# Designing a nanobody against an M67 family metallopeptidase from an Acidobacteriota bacterium

Target: MGKVITIPNEINQDLIRQAEMESPKECCGLLGGNDGLVSSRYPLLNRAAIPETSYFAAPDELFRAIKLMRERGEELIAIYHSHPKTDPYPSRKDLDMAFYAQAVYLIISLKNDASARAFTIVSPKVSEVEIKII

Starting nanobody, numbered sequentially: QVQLQESGGGLVQAGGSLRLSCAASGSIFSDLLFGWYRQAPGKEREFVAAIGWKESTSYADSVKGRFTISRDNAKNTVYLQMNSLKPEDTAVYYCAVIQLIQRLGLYWGQGTQVTVSS

Computed backbone of the complex, before any changes:
């Protein structure tokens, strides 16, 4: 697990701002870029039935974001969501909903100071991915 | 590579129904996100419906209540049940599939013509 994702500080601040604006609901979205370097954020609507403790991206929003990534020559770097009140670690629901086994999942926590951790999830195995802010 | 096989288009009178099918095959590595788009003559391709994991759905406003998207995960197949068809539904309907892996996969079918006569 030598994988590292690199996030420009401006995008990192936008992630935190989105999480704060949506609290107490979870926010979600996609990060696009190349070679582990994030270049774009694609915020998505959280359509979960209980959005305070789960997230669910609307299918039409996913299609729109992926089309934009393709137009920009980007690949998917991470799928992100927020935990307004819990640690930045996958919940059981997050593990059950990790359908994209090769994707990196980035979790932003607002518990205490804002923080983020990233993981690959091949259920039930969770492996941490290093985040580098530049 | 993902290949898409579409079927079910045709000519129908206004008020009638059609059911489109699209089967995905090939190099499938994760759960697929399915969508239907359509393109009428002289217009840009527009979103119709999408279905994700656990059968979550999205619909364009113009088709809500008339069209139903569904999927059969065992067959990697998506369906579009089109009821109460109107002449303005006339278009080529395209199946689309997204497979989210490190190399993004967005695949399109060849399209199937739907013609709704007055």
């Amino acid at each position: 697990m030598g994988k590292v994702i690199t996030i420009p500080n401006e995008i990192n601040q936008d992630l935190i701002r989105q999480a704060e604006m949506e609290s107490p609901k979870e926010c979600c979205g996609l990060l696009g870029g190349n070679d582990g370097l994030v270049s774009s954020r694609y915020p998505l609507l959280n359509r979960a039935a209980i959005p305070e403790t789960s997230y669910f991206a609307a299918p039409d929003e996913l299609f729109r974001a992926i089309k934009l990534m393709r137009e920009r020559g980007e690949e998917l770097i991470a799928i992100y969501h927020s935990h307004p009140k819990t640690d930045p670690y996958p919940s059981r629901k997050d593990l059950d909903m990790a359908f994209y086994a090769q994707a990196v999942y980035l979790i932003i926590s607002l518990k205490n100071d804002a923080s983020a951790r990233a993981f690959t999830i091949v259920s039930p195995k969770v492996s941490e991915v290093e985040i580098k802010i530049i | 590579q993902v290949q898409l096989q579409e079927s079910g288009g045709g000519l129908v009178q206004a008020g009638g129904s059609l059911r489109l099918s699209c089967a995905a095959s090939g190099s499938i590595f994760s759960d697929l996100l399915f969508g239907w788009y359509r393109q009428a003559p002289g217009k840009e391709r527009e979103f119709v419906a999408a279905i994700g994991w656990k059968e979550s759905t999205s619909y364009a406003d113009s088709v809500k209540g008339r069209f139903t998207i569904s999927r059969d995960n065992a067959k990697n197949t998506v369906y579009l049940q089109m009821n109460s068809l109107k002449p303005e539904d006339t278009a080529v309907y395209y199946c689309a599939v997204i497979q989210l892996i490190q190399r993004l996969g967005l695949y399109w079918g060849q399209g199937t013509q739907v013609t709704v006569s007055s």

All structures and binding outcomes here are predictions, not measurements.

## 1. Trp53 to Leu, Ile101 to Ser, Leu104 to Gly

Predicted affinity increases over the starting design. In CDR2, Leu53 keeps tryptophan's contact with target Phe99 and adds Tyr100. In CDR3, Ser101 stays peripheral, while Gly104 gives up leucine's contacts with target Ile66, Met69, Arg70 and Glu75. These losses leave the gain hard to explain, but the variant becomes the reference.

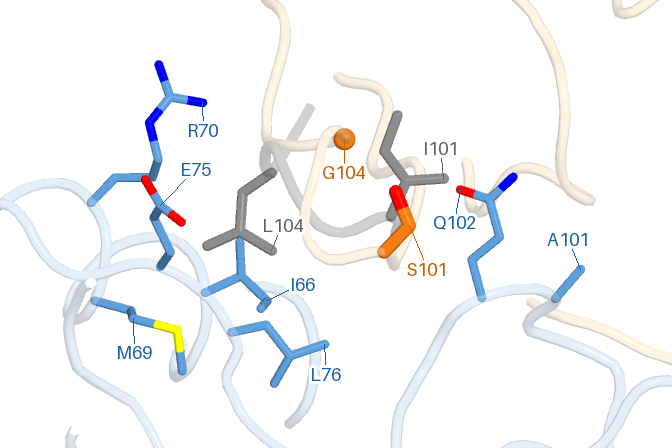
Leu104 to Gly and Ile101 to Ser near target Ile66, Arg70 and Gln102, with old side chains gray, new ones orange and target residues blue. Dashes in these pictures mark polar contacts in a single prediction; a bond that most other predictions lack is treated as absent in the text.

## 2. Ser30 to Pro, Gly35 to Val, Ser56 to Asp, Ile98 to Tyr

The predicted loss is large, and the complex cannot be modelled reliably. In the reference, Ile98 lies against target Phe63 and Ile66, with Gly35 grazing Phe63. Extra bulk or a hydroxyl may fit this nonpolar patch poorly.

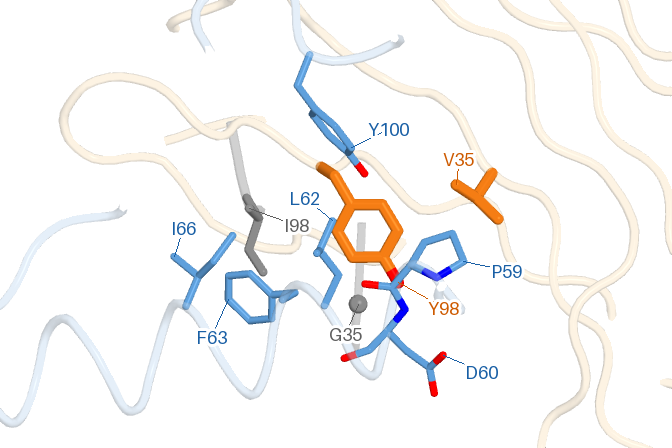
Ile98 to Tyr and Gly35 to Val beside target Leu62, Phe63 and Ile66.

## 3. Ile51 to Thr, Ser58 to Thr, Gly105 to Ala

These swaps are predicted to be strongly deleterious, leaving the binder's placement uncertain. The reference's Ser58, in CDR2, rests on target Pro59 and hydrogen-bonds to Asp60, including its backbone. Threonine keeps the hydroxyl, but its methyl might disturb that geometry.

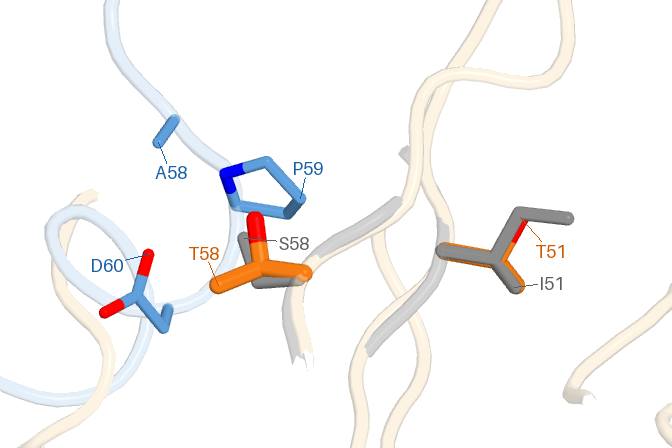
Ser58 to Thr and Ile51 to Thr, overlaid on the reference pose near target Pro59 and Asp60.

## 4. Gly35 to Ile, Ala50 to Val, Leu100 to Trp

The modelled interaction gets much weaker, with no dependable structure. Each swap enlarges a side chain facing the target: Gly35 and Ala50 by its Phe63, and Leu100 among its Ile66, Leu76 and Tyr100. Crowding is a plausible cause.

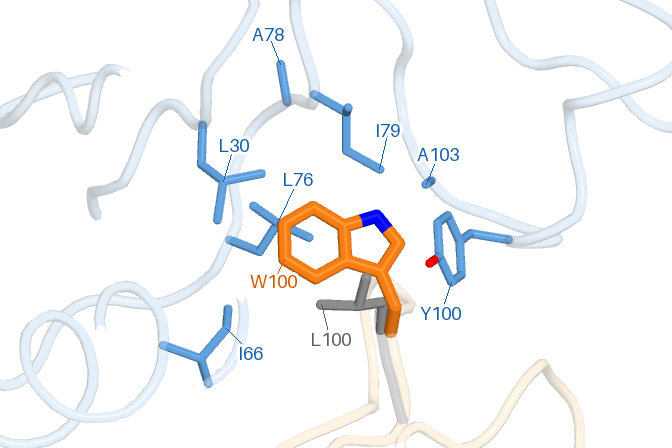
Leu100 to Trp, overlaid on the reference pose among target Ile66, Leu76 and Tyr100.

## 5. Leu53 to Gln, Ser56 to Ala, Ser58 to Pro, Leu100 to Val

This variant is far inferior by the score. Ala56 still meets target Phe56, but Pro58, lacking a hydroxyl, loses the hydrogen bonds to target Asp60. The shorter Val100 no longer reaches target Ile66, and Gln53 loses target Tyr100. Any of these losses could contribute.

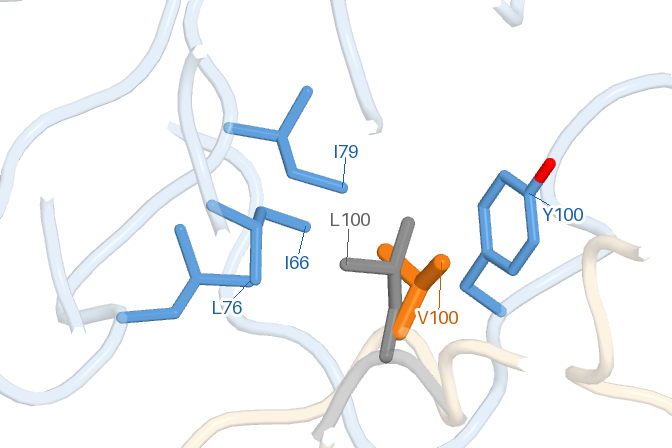
Leu100 to Val near target Ile66, Leu76 and Tyr100.

## 6. Ser30 to Asp, Ala50 to Trp, Leu53 to Ile, Ser56 to Arg

Predicted affinity decreases sharply, and no trustworthy arrangement emerges. The binder's small Ala50 sits against target Pro59 and Phe63, and its Ser56 against target Phe56. Tryptophan and arginine may need more room than these sites offer.

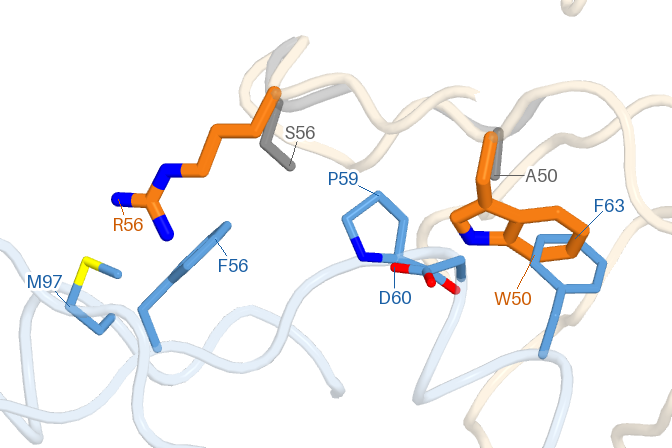
Ser56 to Arg and Ala50 to Trp, overlaid on the reference pose by target Phe56, Pro59 and Phe63.

## 7. Leu33 to Ile, Gly35 to Thr, Ile98 to Val, Leu106 to Phe

A large predicted loss follows, with the binding mode unresolved. All four original residues contact or skirt target Phe63, so even modest changes in branching and size may together spoil the fit around its ring.

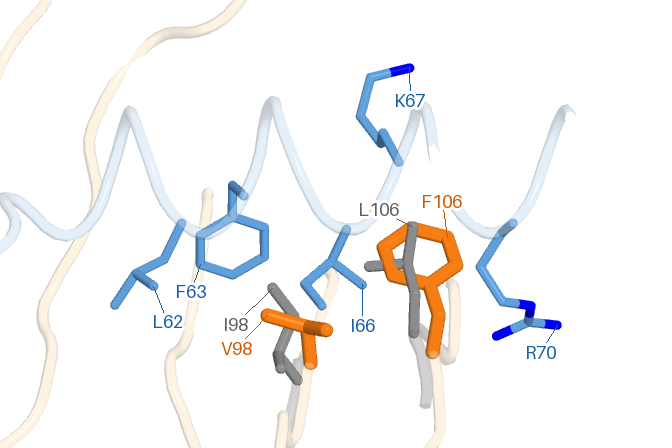
Leu106 to Phe and Ile98 to Val, overlaid on the reference pose by target Phe63, Ile66 and Lys67.

## 8. Ser56 to Asn, Ala96 to Trp

The modelled interaction weakens greatly, and the binder adopts a different pose. Residue 96 trades target Phe63 for Pro59. Residue 56 leaves target Phe56 to touch Phe99 and hydrogen-bond to the Ala98 backbone. The bulky tryptophan may force this shift.

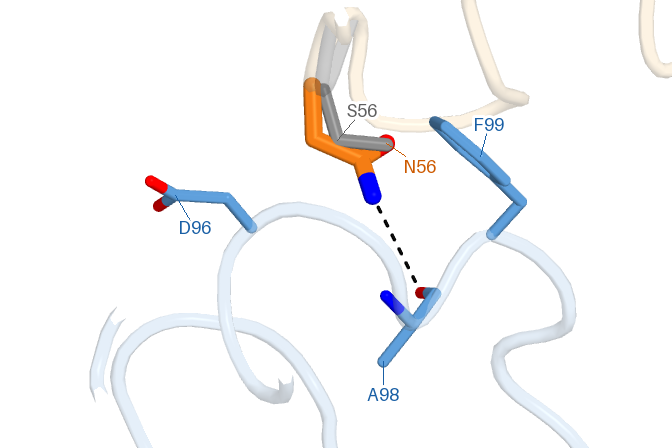
Ser56 to Asn near target Ala98 and Phe99, with the old binder overlaid on the new pose.

## 9. Asp31 to Gly, Ala50 to Ile

The pair is predicted to be deleterious. Residue 31 stays marginal. Ile50 adds target Asp60 to alanine's contacts, but binder Leu33 loses target Phe63 and Tyr100, and Tyr37 loses target Lys67. The larger side chain may prop the surfaces apart.

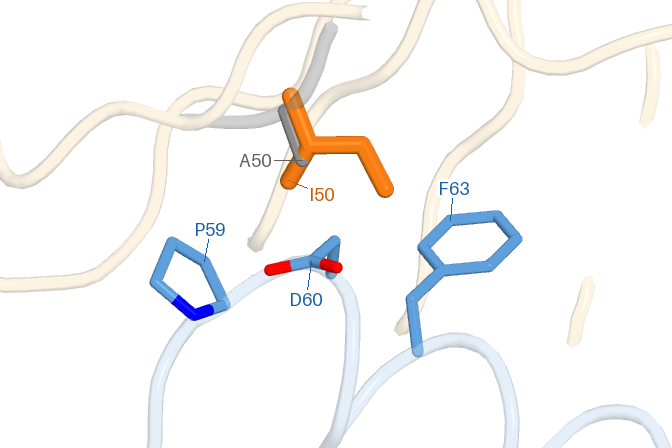
Ala50 to Ile beside target Pro59, Asp60 and Phe63.

## 10. Phe34 to Ala, Leu53 to Pro, Gln102 to Arg

Predicted affinity decreases. Pro53 retains target Phe99 and Tyr100, while binder residues 34 and 102 only brush the surface before and after. Elsewhere, Leu33 trades target Tyr100 for Pro59, and Tyr37 loses target Lys67. No clear cause stands out.

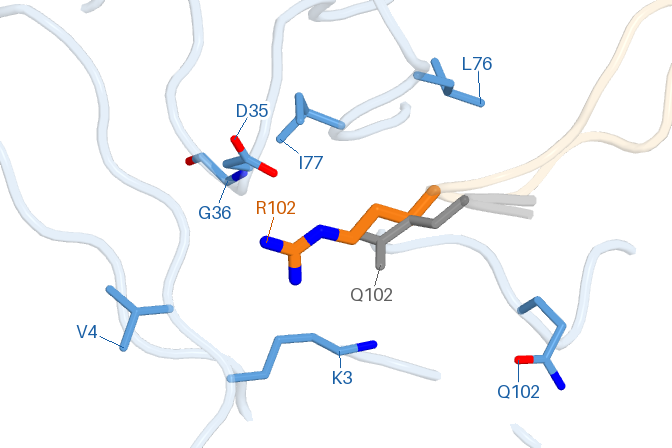
Gln102 to Arg near target Asp35, Leu76 and Gln102.

## 11. Phe34 to Ala, Lys54 to Arg, Ile98 to Leu, Gly105 to Leu

The result is a predicted gain, and this variant becomes the reference. Leu98 keeps target Phe63 and Ile66 and adds Leu62, which binder Leu100 now also reaches. Leucine's branching may suit this hydrophobic helix face better, although the swap is not isolated. The other three swapped positions remain peripheral.

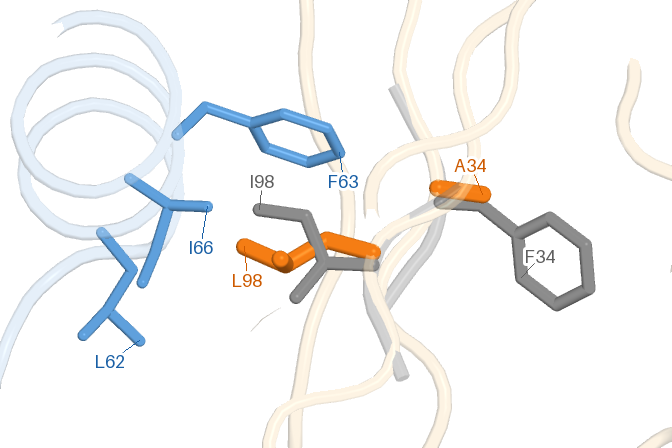
Ile98 to Leu and Phe34 to Ala by target Leu62, Phe63 and Ile66.

## 12. Leu33 to Val, Leu98 to Phe

The modelled interaction gets stronger, and both swaps join the reference. Phe98 covers the same target Leu62, Phe63 and Ile66, while Val33, in CDR1, withdraws from everything but Phe63. Binder Tyr37 gains target Phe63, and Leu100 trades target Leu62 for Ile79. The smaller valine may make room for the aromatic ring.

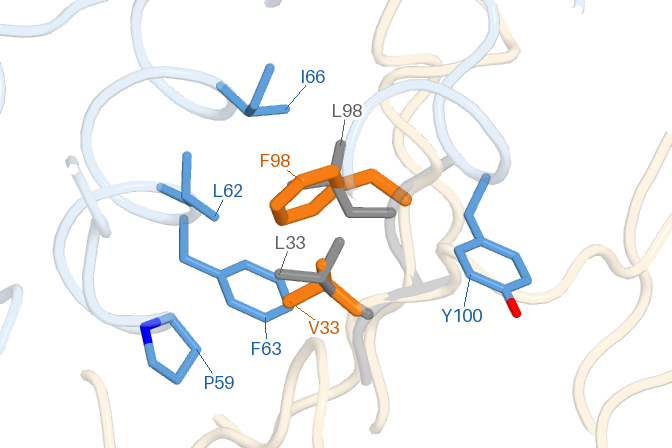
Leu98 to Phe and Leu33 to Val around target Leu62, Phe63 and Ile66.

## 13. Ala50 to Pro, Leu53 to Val, Phe98 to Tyr, Leu100 to Phe

Predicted affinity falls steeply, and the model cannot place the binder reliably. Tyr98 would bring a hydroxyl to the nonpolar patch that phenylalanine covers. Phe100 might overfill leucine's site among target Ile66, Leu76 and Ile79.

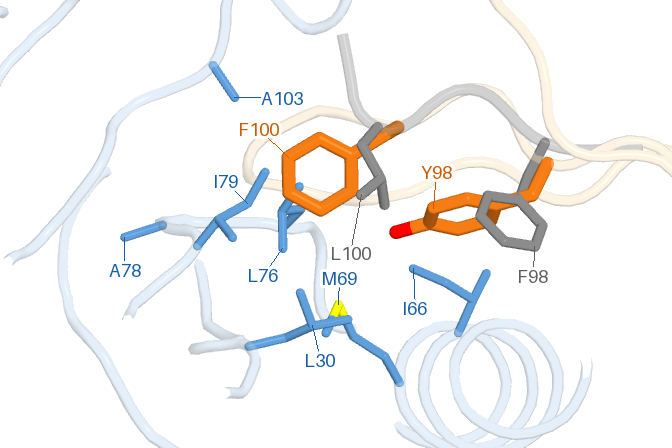
Leu100 to Phe and Phe98 to Tyr, overlaid on the reference pose near target Ile66, Leu76 and Ile79.

## 14. Ser30 to Thr, Thr57 to Ser, Ser58 to Ala, Ser101 to Gly

This variant is far inferior by the score, and its structure is uncertain. Of the replaced residues, only Ser58 makes substantial contact. Alanine cannot supply its side-chain hydrogen bonding to target Asp60, a possible reason for the loss.

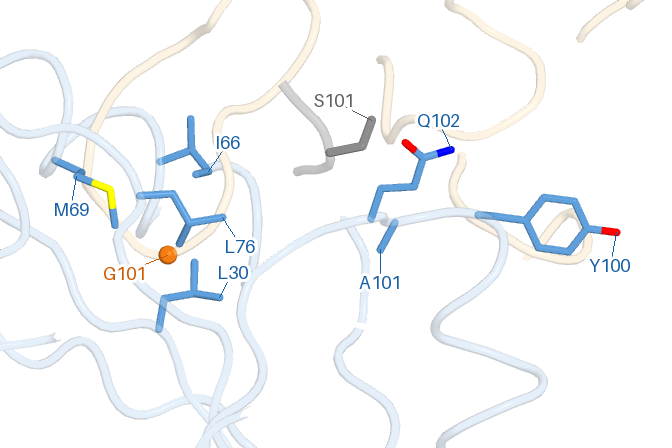
Ser101 to Gly, overlaid on the reference pose near target Tyr100, Ala101 and Gln102.

## 15. Leu53 to Pro, Ser101 to Thr, Arg103 to Ser

The predicted loss is large. In CDR3, Arg103 forms a salt bridge with target Glu75. Ser103 keeps the backbone hydrogen bond to target Leu76 and adds one to Arg70, but loses the charge pair. New contacts from Pro53 to target Tyr100 and Thr101 to target Gln102 apparently do not compensate.

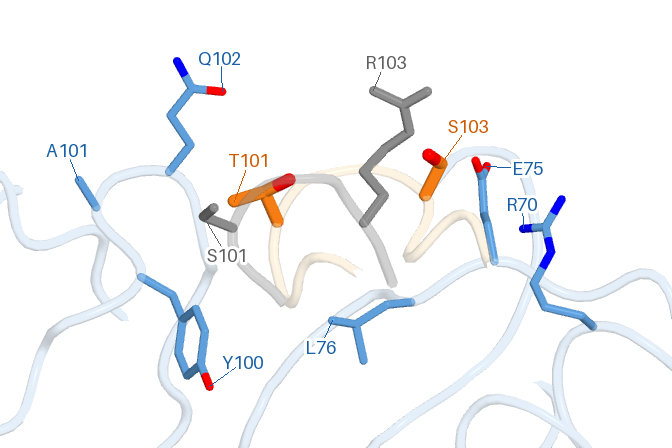
Arg103 to Ser and Ser101 to Thr near target Arg70, Glu75 and Gln102.

## 16. Asp31 to Gly, Leu32 to Tyr, Arg103 to Ser

The modelled interaction gets much weaker. Gly31 replaces aspartate's packing against target Tyr100 with a backbone hydrogen bond, and residue 32 stays clear of the target. Ser103 holds no lasting contact, and binder Leu100 loses target Ile66. Two large losses sharing Ser103 suggest that the salt bridge matters.

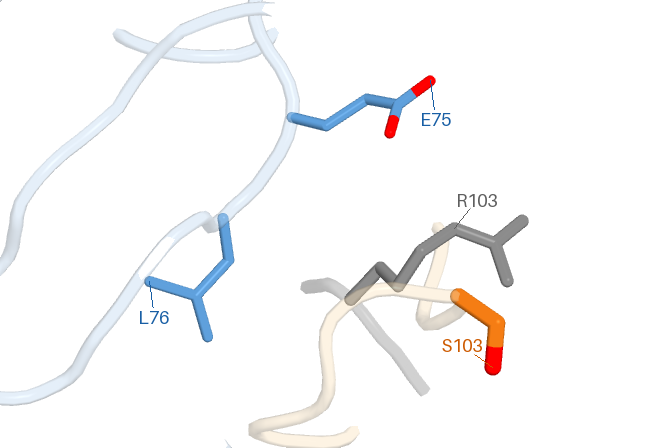
Arg103 to Ser beside target Glu75 and Leu76.

## What the predictions favor

The best design is variant 12, which carries the swaps of variants 1, 11 and 12. Its interface is confidently modelled, and its predicted affinity is far above the starting design's.

Final nanobody: QVQLQESGGGLVQAGGSLRLSCAASGSIFSDLVAGWYRQAPGKEREFVAAIGLRESTSYADSVKGRFTISRDNAKNTVYLQMNSLKPEDTAVYYCAVFQLSQRGLLYWGQGTQVTVSS

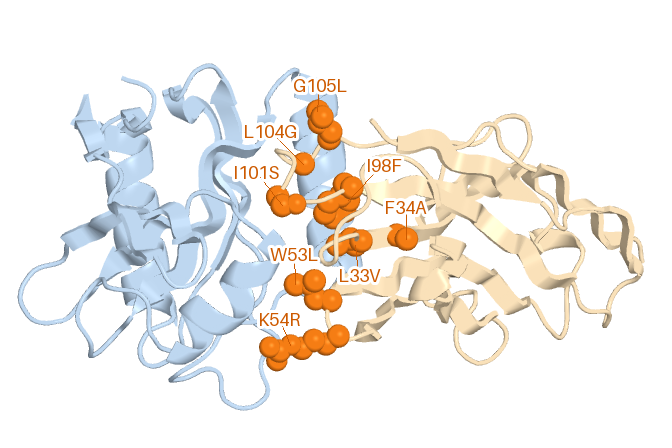
The final complex, with the target pale blue, the binder pale orange and side chains that differ from the start as orange spheres.

The predictions favor close hydrophobic cover of the target helix bearing Leu62, Phe63 and Ile66. The binder supplies Phe98 there, with Val33, Tyr37 and Leu106 around the Phe63 ring, while its mid-sized Leu100 reaches target Ile66, Leu76 and Ile79. Two polar anchors flank this core: binder Ser58 hydrogen-bonds to target Asp60, and binder Arg103 pairs with target Glu75.

Because swaps came in groups, the cautions are inferences. The models favor keeping binder Gly35, Ala50, Ser56 and Ala96 small, and they disfavor tyrosine at 98, aromatic rings or valine at 100, and the loss of either polar anchor.